The target is a chemotaxis phosphatase CheX-like domain-containing protein from Acidobacteriota.

Target sequence: MRLDFVKIFVDSTALMFRELIGPTVEVPSIAMKPSPVASREVMAIIGLAGEAQGRVIFDMDLFTAVQLAGHLLGEPSPGMTPLVRSSIAELASMAIGRAISQINDCGTKINMTPPTVITGANLVSYDQCFETLVAPIATAYGEVRVNITIQDLD

Starting minibinder: MKRTATFLLKIEPEFPGLPEKVVLDAKVELEDPSDPDDREEGVRLLSEALRQLEEASDAAEEAAKQ

Computed backbone of the complex, before any changes:
């Protein structure tokens, strides 16, 4: 597990939320959780490939997703529309894209997928061989959890 | 030398005792992770698998409304 990269992902996400919605953003802790990890109704998934491998998963309840999307769009949304899905994907890209650039600048070359947004009840994520590092990020619209697994290929 | 990245994601059923709603078990092999073309191809393959997962999840949700 690359704990140094985990911190970069969490810090980049927290910074993005502070820039987007203001200073009431807290990251109280980072905890290691065994698989399977229960998710909330909205899951944004980013795959990582290169000299390190893994994934970043953002999970949040439906209300939080709709509120964050409304803020980004500048108008309220009636629910989990395709536009809300696109907005959550954009938030995930902003949070992780900056972190990936920072990691690449330090000499570890990794690429990220576009985010994939999944919604539903009873979402659960499994990681192939490792525990997941979970960082809750408290925002004015609710909690967004960042779920990270990342390790070197060598 | 090839390197393998494995991605496993399971989506559990809405009701206990039914089969898993959606499973992604993707493996991406990179010949040289330091080569940007290999990383880009790896991401492309993983992105395609994630898109298929999204489609399967959406289809399963739509079916559940019926």
């Amino acid at each position: 597990m690359r704990l140094d990269f985990v911190k970069i992902f969490v810090d980049s996400t927290a910074l993005m939320f502070r820039e987007l919605i203001g200073p009431t953003v807290e990251v109280p802790s980072i905890a290691m959780k065994p698989s399977p990890v229960a998710s909330r109704e909205v899951m944004a998934i980013i795959g990582l490939a290169g000299e390190a491998q893994g994934r970043v998963i953002f999970d949040m309840d439906l209300f939080t997703a709709v509120q964050l999307a409304g803020h980004l769009l500048g108008e309220p949304s009636p629910g989990m529309t395709p536009l809300v899905r696109s907005s959550i994907a954009e938030l995930a890209s902003m949070a992780i894209g900056r972190a990936i650039s920072q990691i690449n600048d330090c000499g570890t070359k990794i690429n990220m997928t576009p985010p994939t947004v999944i919604t539903g009840a009873n979402l659960v994520s499994y990681d192939q061989c490792f525990e997941t590092l979970v960082a809750p990020i408290a925002t004015a619209y609710g909690e967004v959890r960042v779920n990270i697994t990342i390790q070197d290929l060598d | 030398m090839k390197r393998t990245a494995t991605f496993l994601l399971k989506i559990e059923p809405e009701f206990p005792g039914l089969p898993e709603k959606v499973v992604l078990d993707a493996k991406v092999e990179l010949e040289d992770p330091s080569d940007p073309d290999d990383r880009e191809e790896g991401v492309r393959l993983l992105s395609e698998a994630l898109r298929q997962l999204e489609e399967a999840s959406d289809a399963a949700e739509e079916a559940a409304k019926q």

All structures and binding outcomes here are computed predictions, and none comes from an experiment.

## Mutant 1: F7E and D58E

In the binder's first strand, Phe7 rests against target Arg55, while Asp58 in its helix forms a salt bridge with target Arg85. Replacing both with glutamate leaves predicted binding about the same, so the starting design remains the reference, the best design so far. The binder shifts: Glu7 grazes target Gln128, Glu58 finds no lasting partner, and strand contacts with target Ile45 and Tyr126 disappear. The contacts do not explain why these losses cost so little.

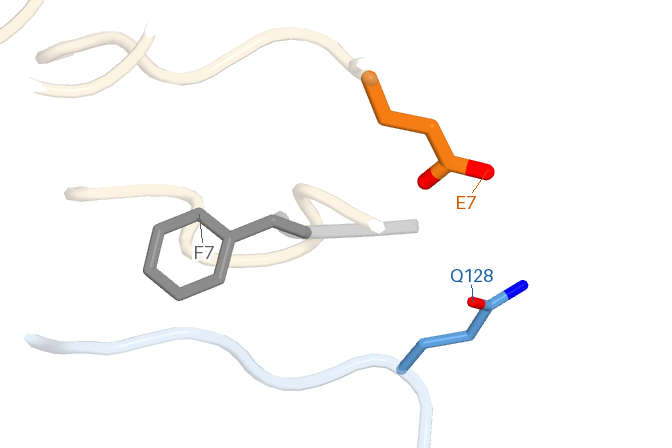
F7E near target Gln128, with the old binder overlaid on the new pose; old side chains are gray, new ones orange and target residues blue. Throughout, dashed lines are the polar contacts of just the one model drawn; only those that persist from model to model count as bonds in the text.

## Mutant 2: T6G and E20Q

Binder Thr6, in the first strand, brushes target Gln53, and Glu20 lies in a loop without a regular partner. The mutant is about as likely to bind, by the model, and is set aside. Gly6 still brushes Gln53 and Gln20 stays free, suggesting that neither original side chain contributes much.

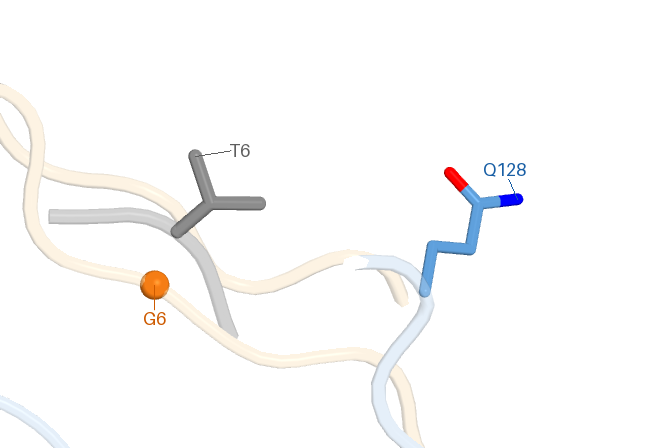
T6G beside target Gln128.

## Mutant 3: A5L and E40I

Ala5 of the first strand lies against target Gln53 and shares a backbone hydrogen bond with it; helix residue Glu40 just reaches target Asn111. No real change in binding is predicted, and the reference stands. Leu5 only skims target Leu48 and Gln53, and Ile40 remains marginal. The added hydrophobic surface seems to find little to cover.

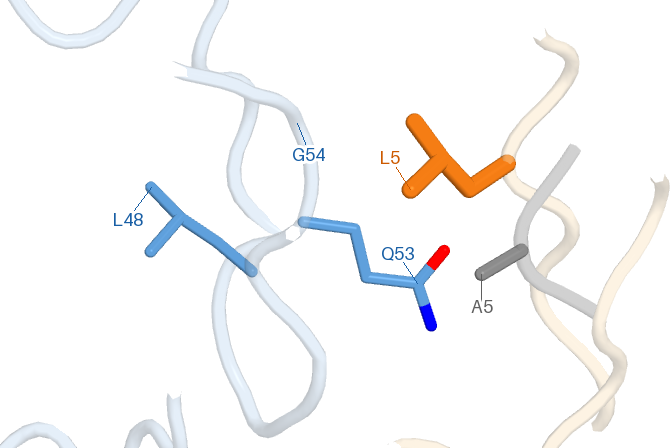
A5L with target Leu48, Gln53 and Gly54.

## Mutant 4: T4S and G17D

Strand residue Thr4 lightly contacts target Gln53 and Leu153, whereas loop residue Gly17 has no lasting contact. The pair is expected neither to help nor to hurt, and is dropped. Ser4 gains a backbone hydrogen bond with Gln53, Asp17 stays unengaged, and binder Glu12 loses its hydrogen bond to target Tyr126. Small gains and losses may cancel.

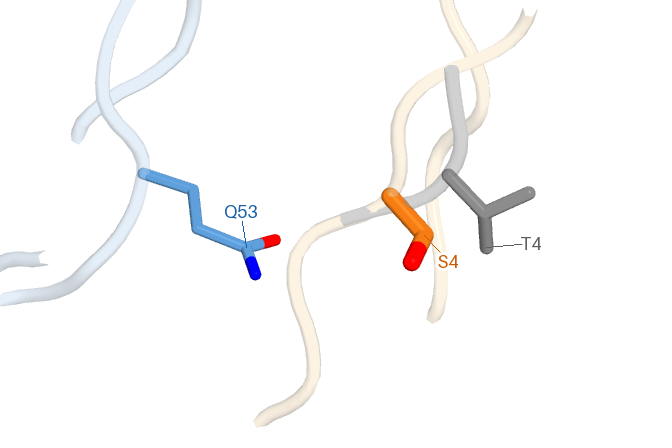
T4S next to target Gln53.

## Mutant 5: P13V and K65A

Neither Pro13, at the end of the first strand, nor Lys65, at the end of the helix, holds a consistent contact with the target. The replacements are predicted to strengthen binding, and this mutant becomes the reference.

Val13 settles against target Ile118 and Leu123, while Ala65 remains unengaged. Valine suits a strand and offers a compact nonpolar surface to these aliphatic neighbors, making it the likelier contributor, although it is not tested alone. Elsewhere, binder Pro16 reaches target Ala121, and Leu9 moves from target Ile45 to Arg55.

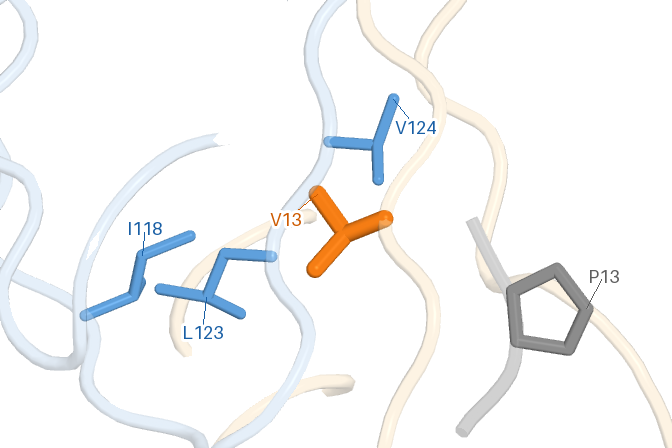
P13V with target Ile118, Leu123 and Val124, the old binder overlaid on the new pose.

## Mutant 6: V13F and F15Y

Binder Val13 covers target Ile118 and Leu123, and Phe15, in the following loop, grazes target Thr119. Enlarging both is predicted to diminish binding, so neither replacement is kept. Tyr15 gains a hydrogen bond to the Thr119 backbone, but Phe13 retains only Leu123. The ring may be too bulky to sit where valine does.

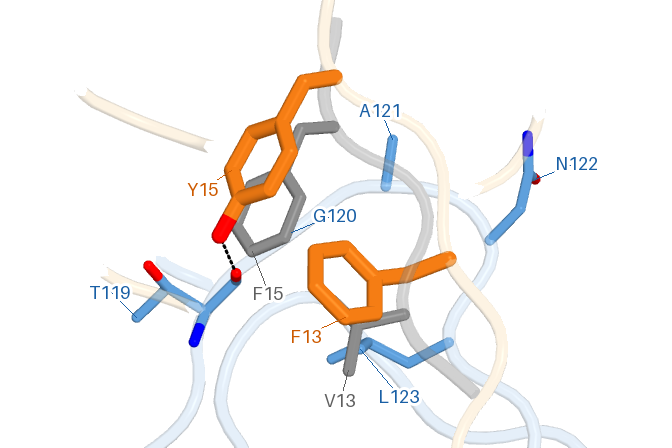
V13F and F15Y along target Thr119 to Leu123, the old binder overlaid on the new pose.

## Mutant 7: L53W and E54I

In the binder's helix, Leu53 skims target Ile45 and Ile118, and Glu54 leans on target Thr116. The changes are predicted to destabilize the complex severely and are discarded. The binder can no longer be placed reliably, so its new contacts are unknown. Tryptophan may crowd the interface, or isoleucine may be unsuited to a site that held a polar group.

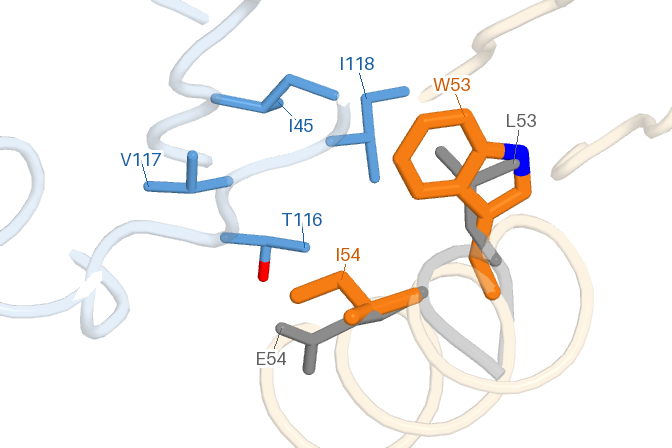
L53W and E54I overlaid on the reference pose, with target Ile45, Thr116, Val117 and Ile118.

## Mutant 8: L8Q and E54M

Strand residue Leu8 contacts target Gln128, and helix residue Glu54 contacts target Thr116. By the model, this mutant is far less likely to bind, and the reference is unchanged. Again no dependable pose emerges. A nonpolar residue at 54 is common to this mutant and the previous one, hinting that the position needs polarity, though Gln8 could also be responsible.

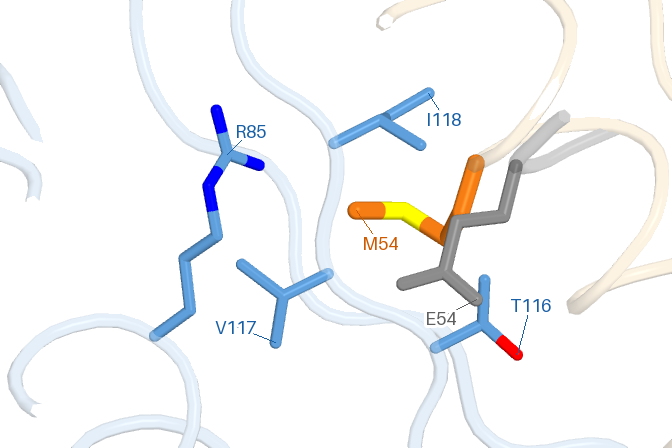
E54M overlaid on the reference pose, with target Arg85 and Thr116 to Ile118.

## Mutant 9: E12I and S57V

Glu12 in the first strand lies against target Tyr126, and Ser57 in the helix against target Ile118. These branched, nonpolar replacements are expected to hurt badly and are not adopted. The binder's placement becomes uncertain. Isoleucine cannot offer a side-chain hydrogen bond to the tyrosine, and valine is bulkier than serine and a poor helix former; either could matter.

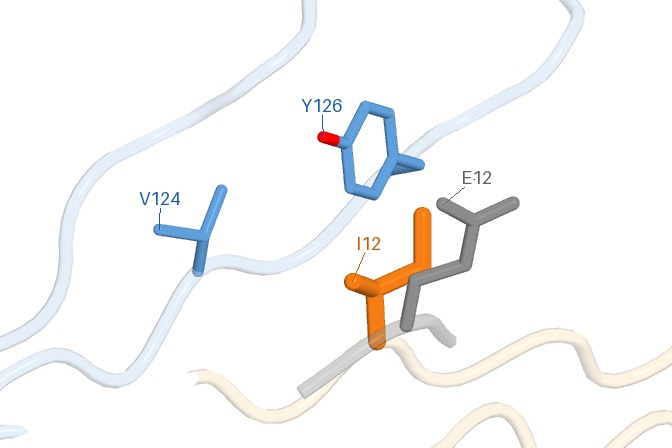
E12I overlaid on the reference pose, with target Val124 and Tyr126.

## Mutant 10: F7L and S47E

In the reference, binder Phe7 nestles among target Leu48, Ala49, Gln53 and Gly54, while helix residue Ser47 grazes target Thr113 and Pro114. Binding is predicted to weaken sharply, and the mutant is rejected. With no trustworthy pose, the cause is unclear. Mutant 1 tolerated losing the ring, albeit in another setting, so a longer, charged side chain at 47 is also a plausible cause.

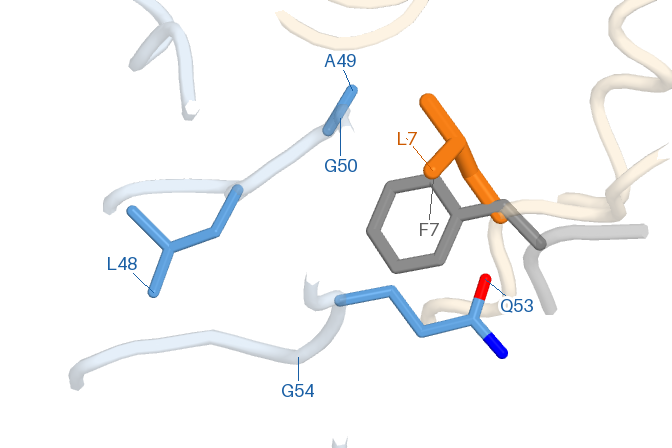
F7L overlaid on the reference pose, with target Leu48 to Gly50, Gln53 and Gly54.

## Mutant 11: P33T and S57F

Pro33, in the loop before the binder's helix, touches target Gly50, Glu51 and Leu153; Ser57 touches target Ile118. The pair is predicted to diminish binding greatly and goes no further. The binder adopts a different pose, in which neither new residue holds a contact. Loss of proline may loosen the loop, or, in line with mutant 9, position 57 may lack room for more than serine.

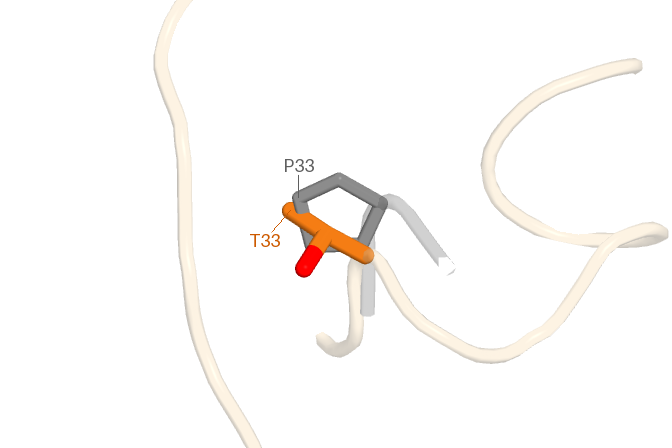
P33T, the old binder overlaid on the new pose, with no target residue near enough to draw.

## Mutant 12: V13E and E40T

Binder Val13 sits against target Ile118 and Leu123, and Glu40 at the fringe of target Asn111. A large loss of binding is predicted, so the reference holds. Glu13 keeps Leu123 but loses Ile118, while Thr40 is as peripheral as its predecessor. Since position 40 tolerated a change in mutant 3, the likelier problem is a charge placed against a hydrophobic patch.

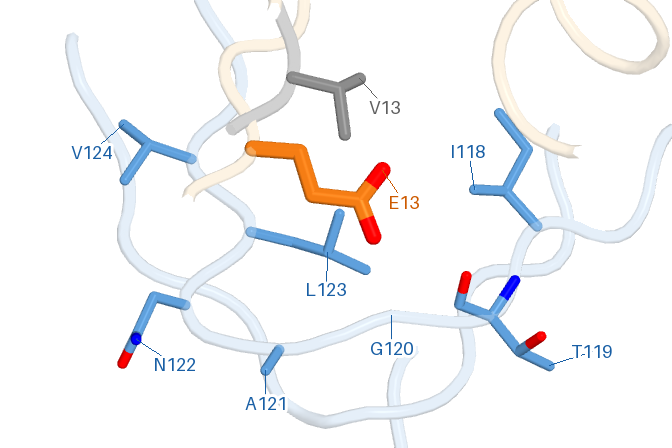
V13E along target Ile118 to Val124.

## Mutant 13: V13M and L46Q

Val13 again starts against target Ile118 and Leu123, and helix residue Leu46 against target Thr113. The replacements are predicted to weaken binding and are left behind. Met13 preserves both contacts, and Gln46 forms a hydrogen bond to the backbone of target Leu48. That bond may not repay the cost of partly burying an amide, or flexible methionine may fit less snugly than valine.

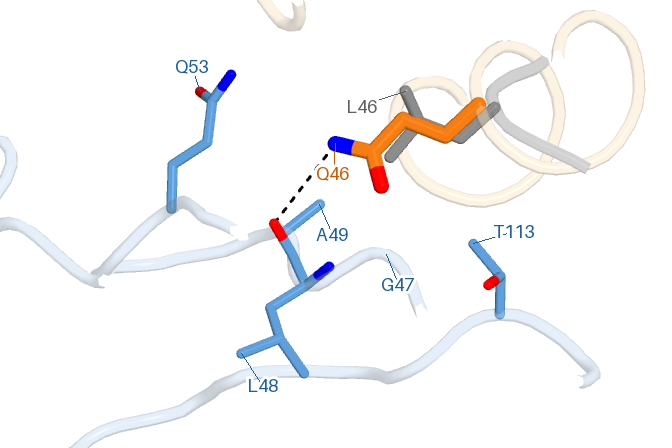
L46Q with target Gly47 to Ala49, Gln53 and Thr113.

## Mutant 14: V43M and L53M

On the binder's helix, Val43 meets target Asn111, Met112 and Thr113, and Leu53 lightly contacts target Ile45 and Ile118. Methionine at both positions is predicted to stabilize the complex, giving a new reference.

Met43 keeps valine's partners and extends to target Ala49, whereas Met53 remains in light contact. In the first strand, Leu9 returns to target Ile45 and Ile11 reaches target Met43. The longer, pliable side chain at binder position 43 plausibly fills space that valine leaves open, though the replacements cannot be credited separately.

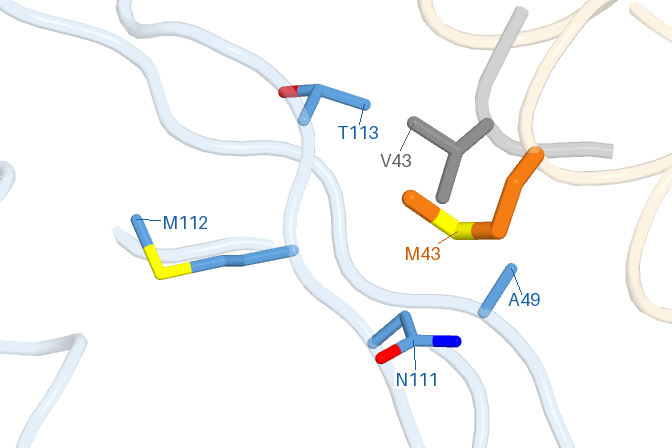
V43M with target Ala49 and Asn111 to Thr113.

## Mutant 15: M43Y and M53K

Binder Met43 spans target Ala49 and Asn111 to Thr113, while Met53 skims target Ile45 and Ile118. This combination is expected to hurt considerably, and both methionines stay. Tyr43 loses target Met112 and Thr113, and Lys53 grazes only Ile118. A rigid ring probably follows the surface less well, and lysine brings a charge close to nonpolar side chains.

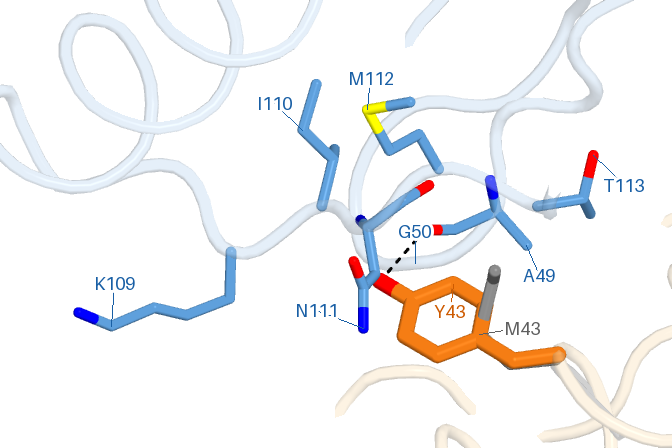
M43Y with target Ala49, Gly50 and Lys109 to Thr113.

## Mutant 16: L30F and E54Q

Leu30, in the binder's second strand, contacts target Gln53, and Glu54 lies against target Thr116 and Val117. The replacements are predicted to boost binding, and both are carried forward.

Phe30 keeps Gln53 and adds target Ala49. Gln54 stays on Thr116 and hydrogen-bonds to the Val117 backbone. A neutral amide may suit this site by remaining polar, unlike isoleucine or methionine, without carrying a charge. Glu54 makes a bond to the same backbone in mutant 15, however, so such a bond is no guarantee, and Phe30 may share the credit.

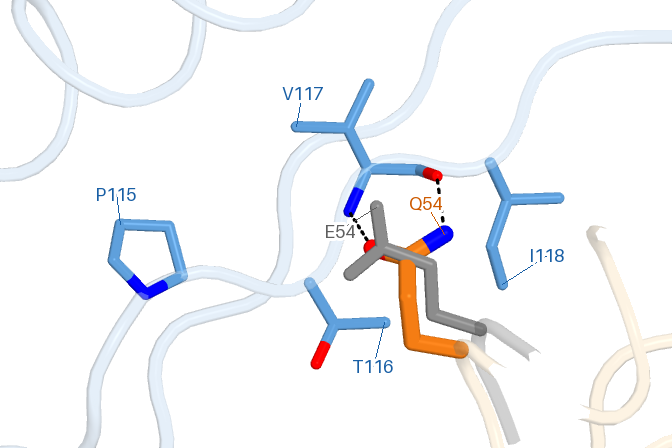
E54Q with target Pro115 to Ile118.

## What the target favors

Mutant 16 is the best design overall. It carries P13V, L30F, V43M, L53M, E54Q and K65A, and is predicted to bind far more strongly than the starting design, with a confidently modelled interface.

Final minibinder: MKRTATFLLKIEVEFPGLPEKVVLDAKVEFEDPSDPDDREEGMRLLSEALRQMQEASDAAEEAAAQ

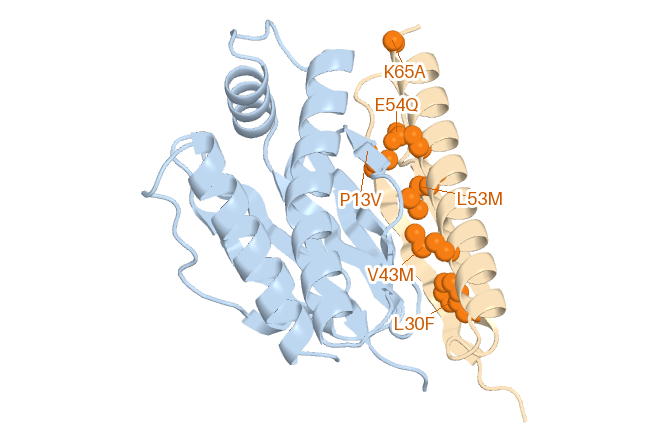
The final complex, with the target pale blue, the binder pale orange and side chains that differ from the start as orange spheres.

The predictions favor a binder whose first strand runs along the target's Val124 to Gln128, secured by backbone hydrogen bonds, with Glu12 also bonding to target Tyr126. Binder Leu9 and Ile11 cover the hydrophobic surface around target Ile45, and position 13 does best with a compact nonpolar residue, valine, against target Leu123. Nearer the other end of the interface, binder Phe30 covers target Ala49 and Gln53.

On the helix, the favored side chains are flexible or aliphatic and nonpolar at 43, 46 and 50, facing target Thr113, and at 53, facing target Ile118. Position 54 appears to want a polar group for the target's Val117 backbone, and 57 a small residue. At the edges, binder Arg39 and Glu61 form salt bridges with target Glu51 and Arg85.

Because every replacement was made in a pair, the cautions are inferences. The predictions argue against charge or aromatic bulk at binder positions 13 and 53, a ring at 43, a polar residue at 46, nonpolar residues at 54 and larger side chains at 57.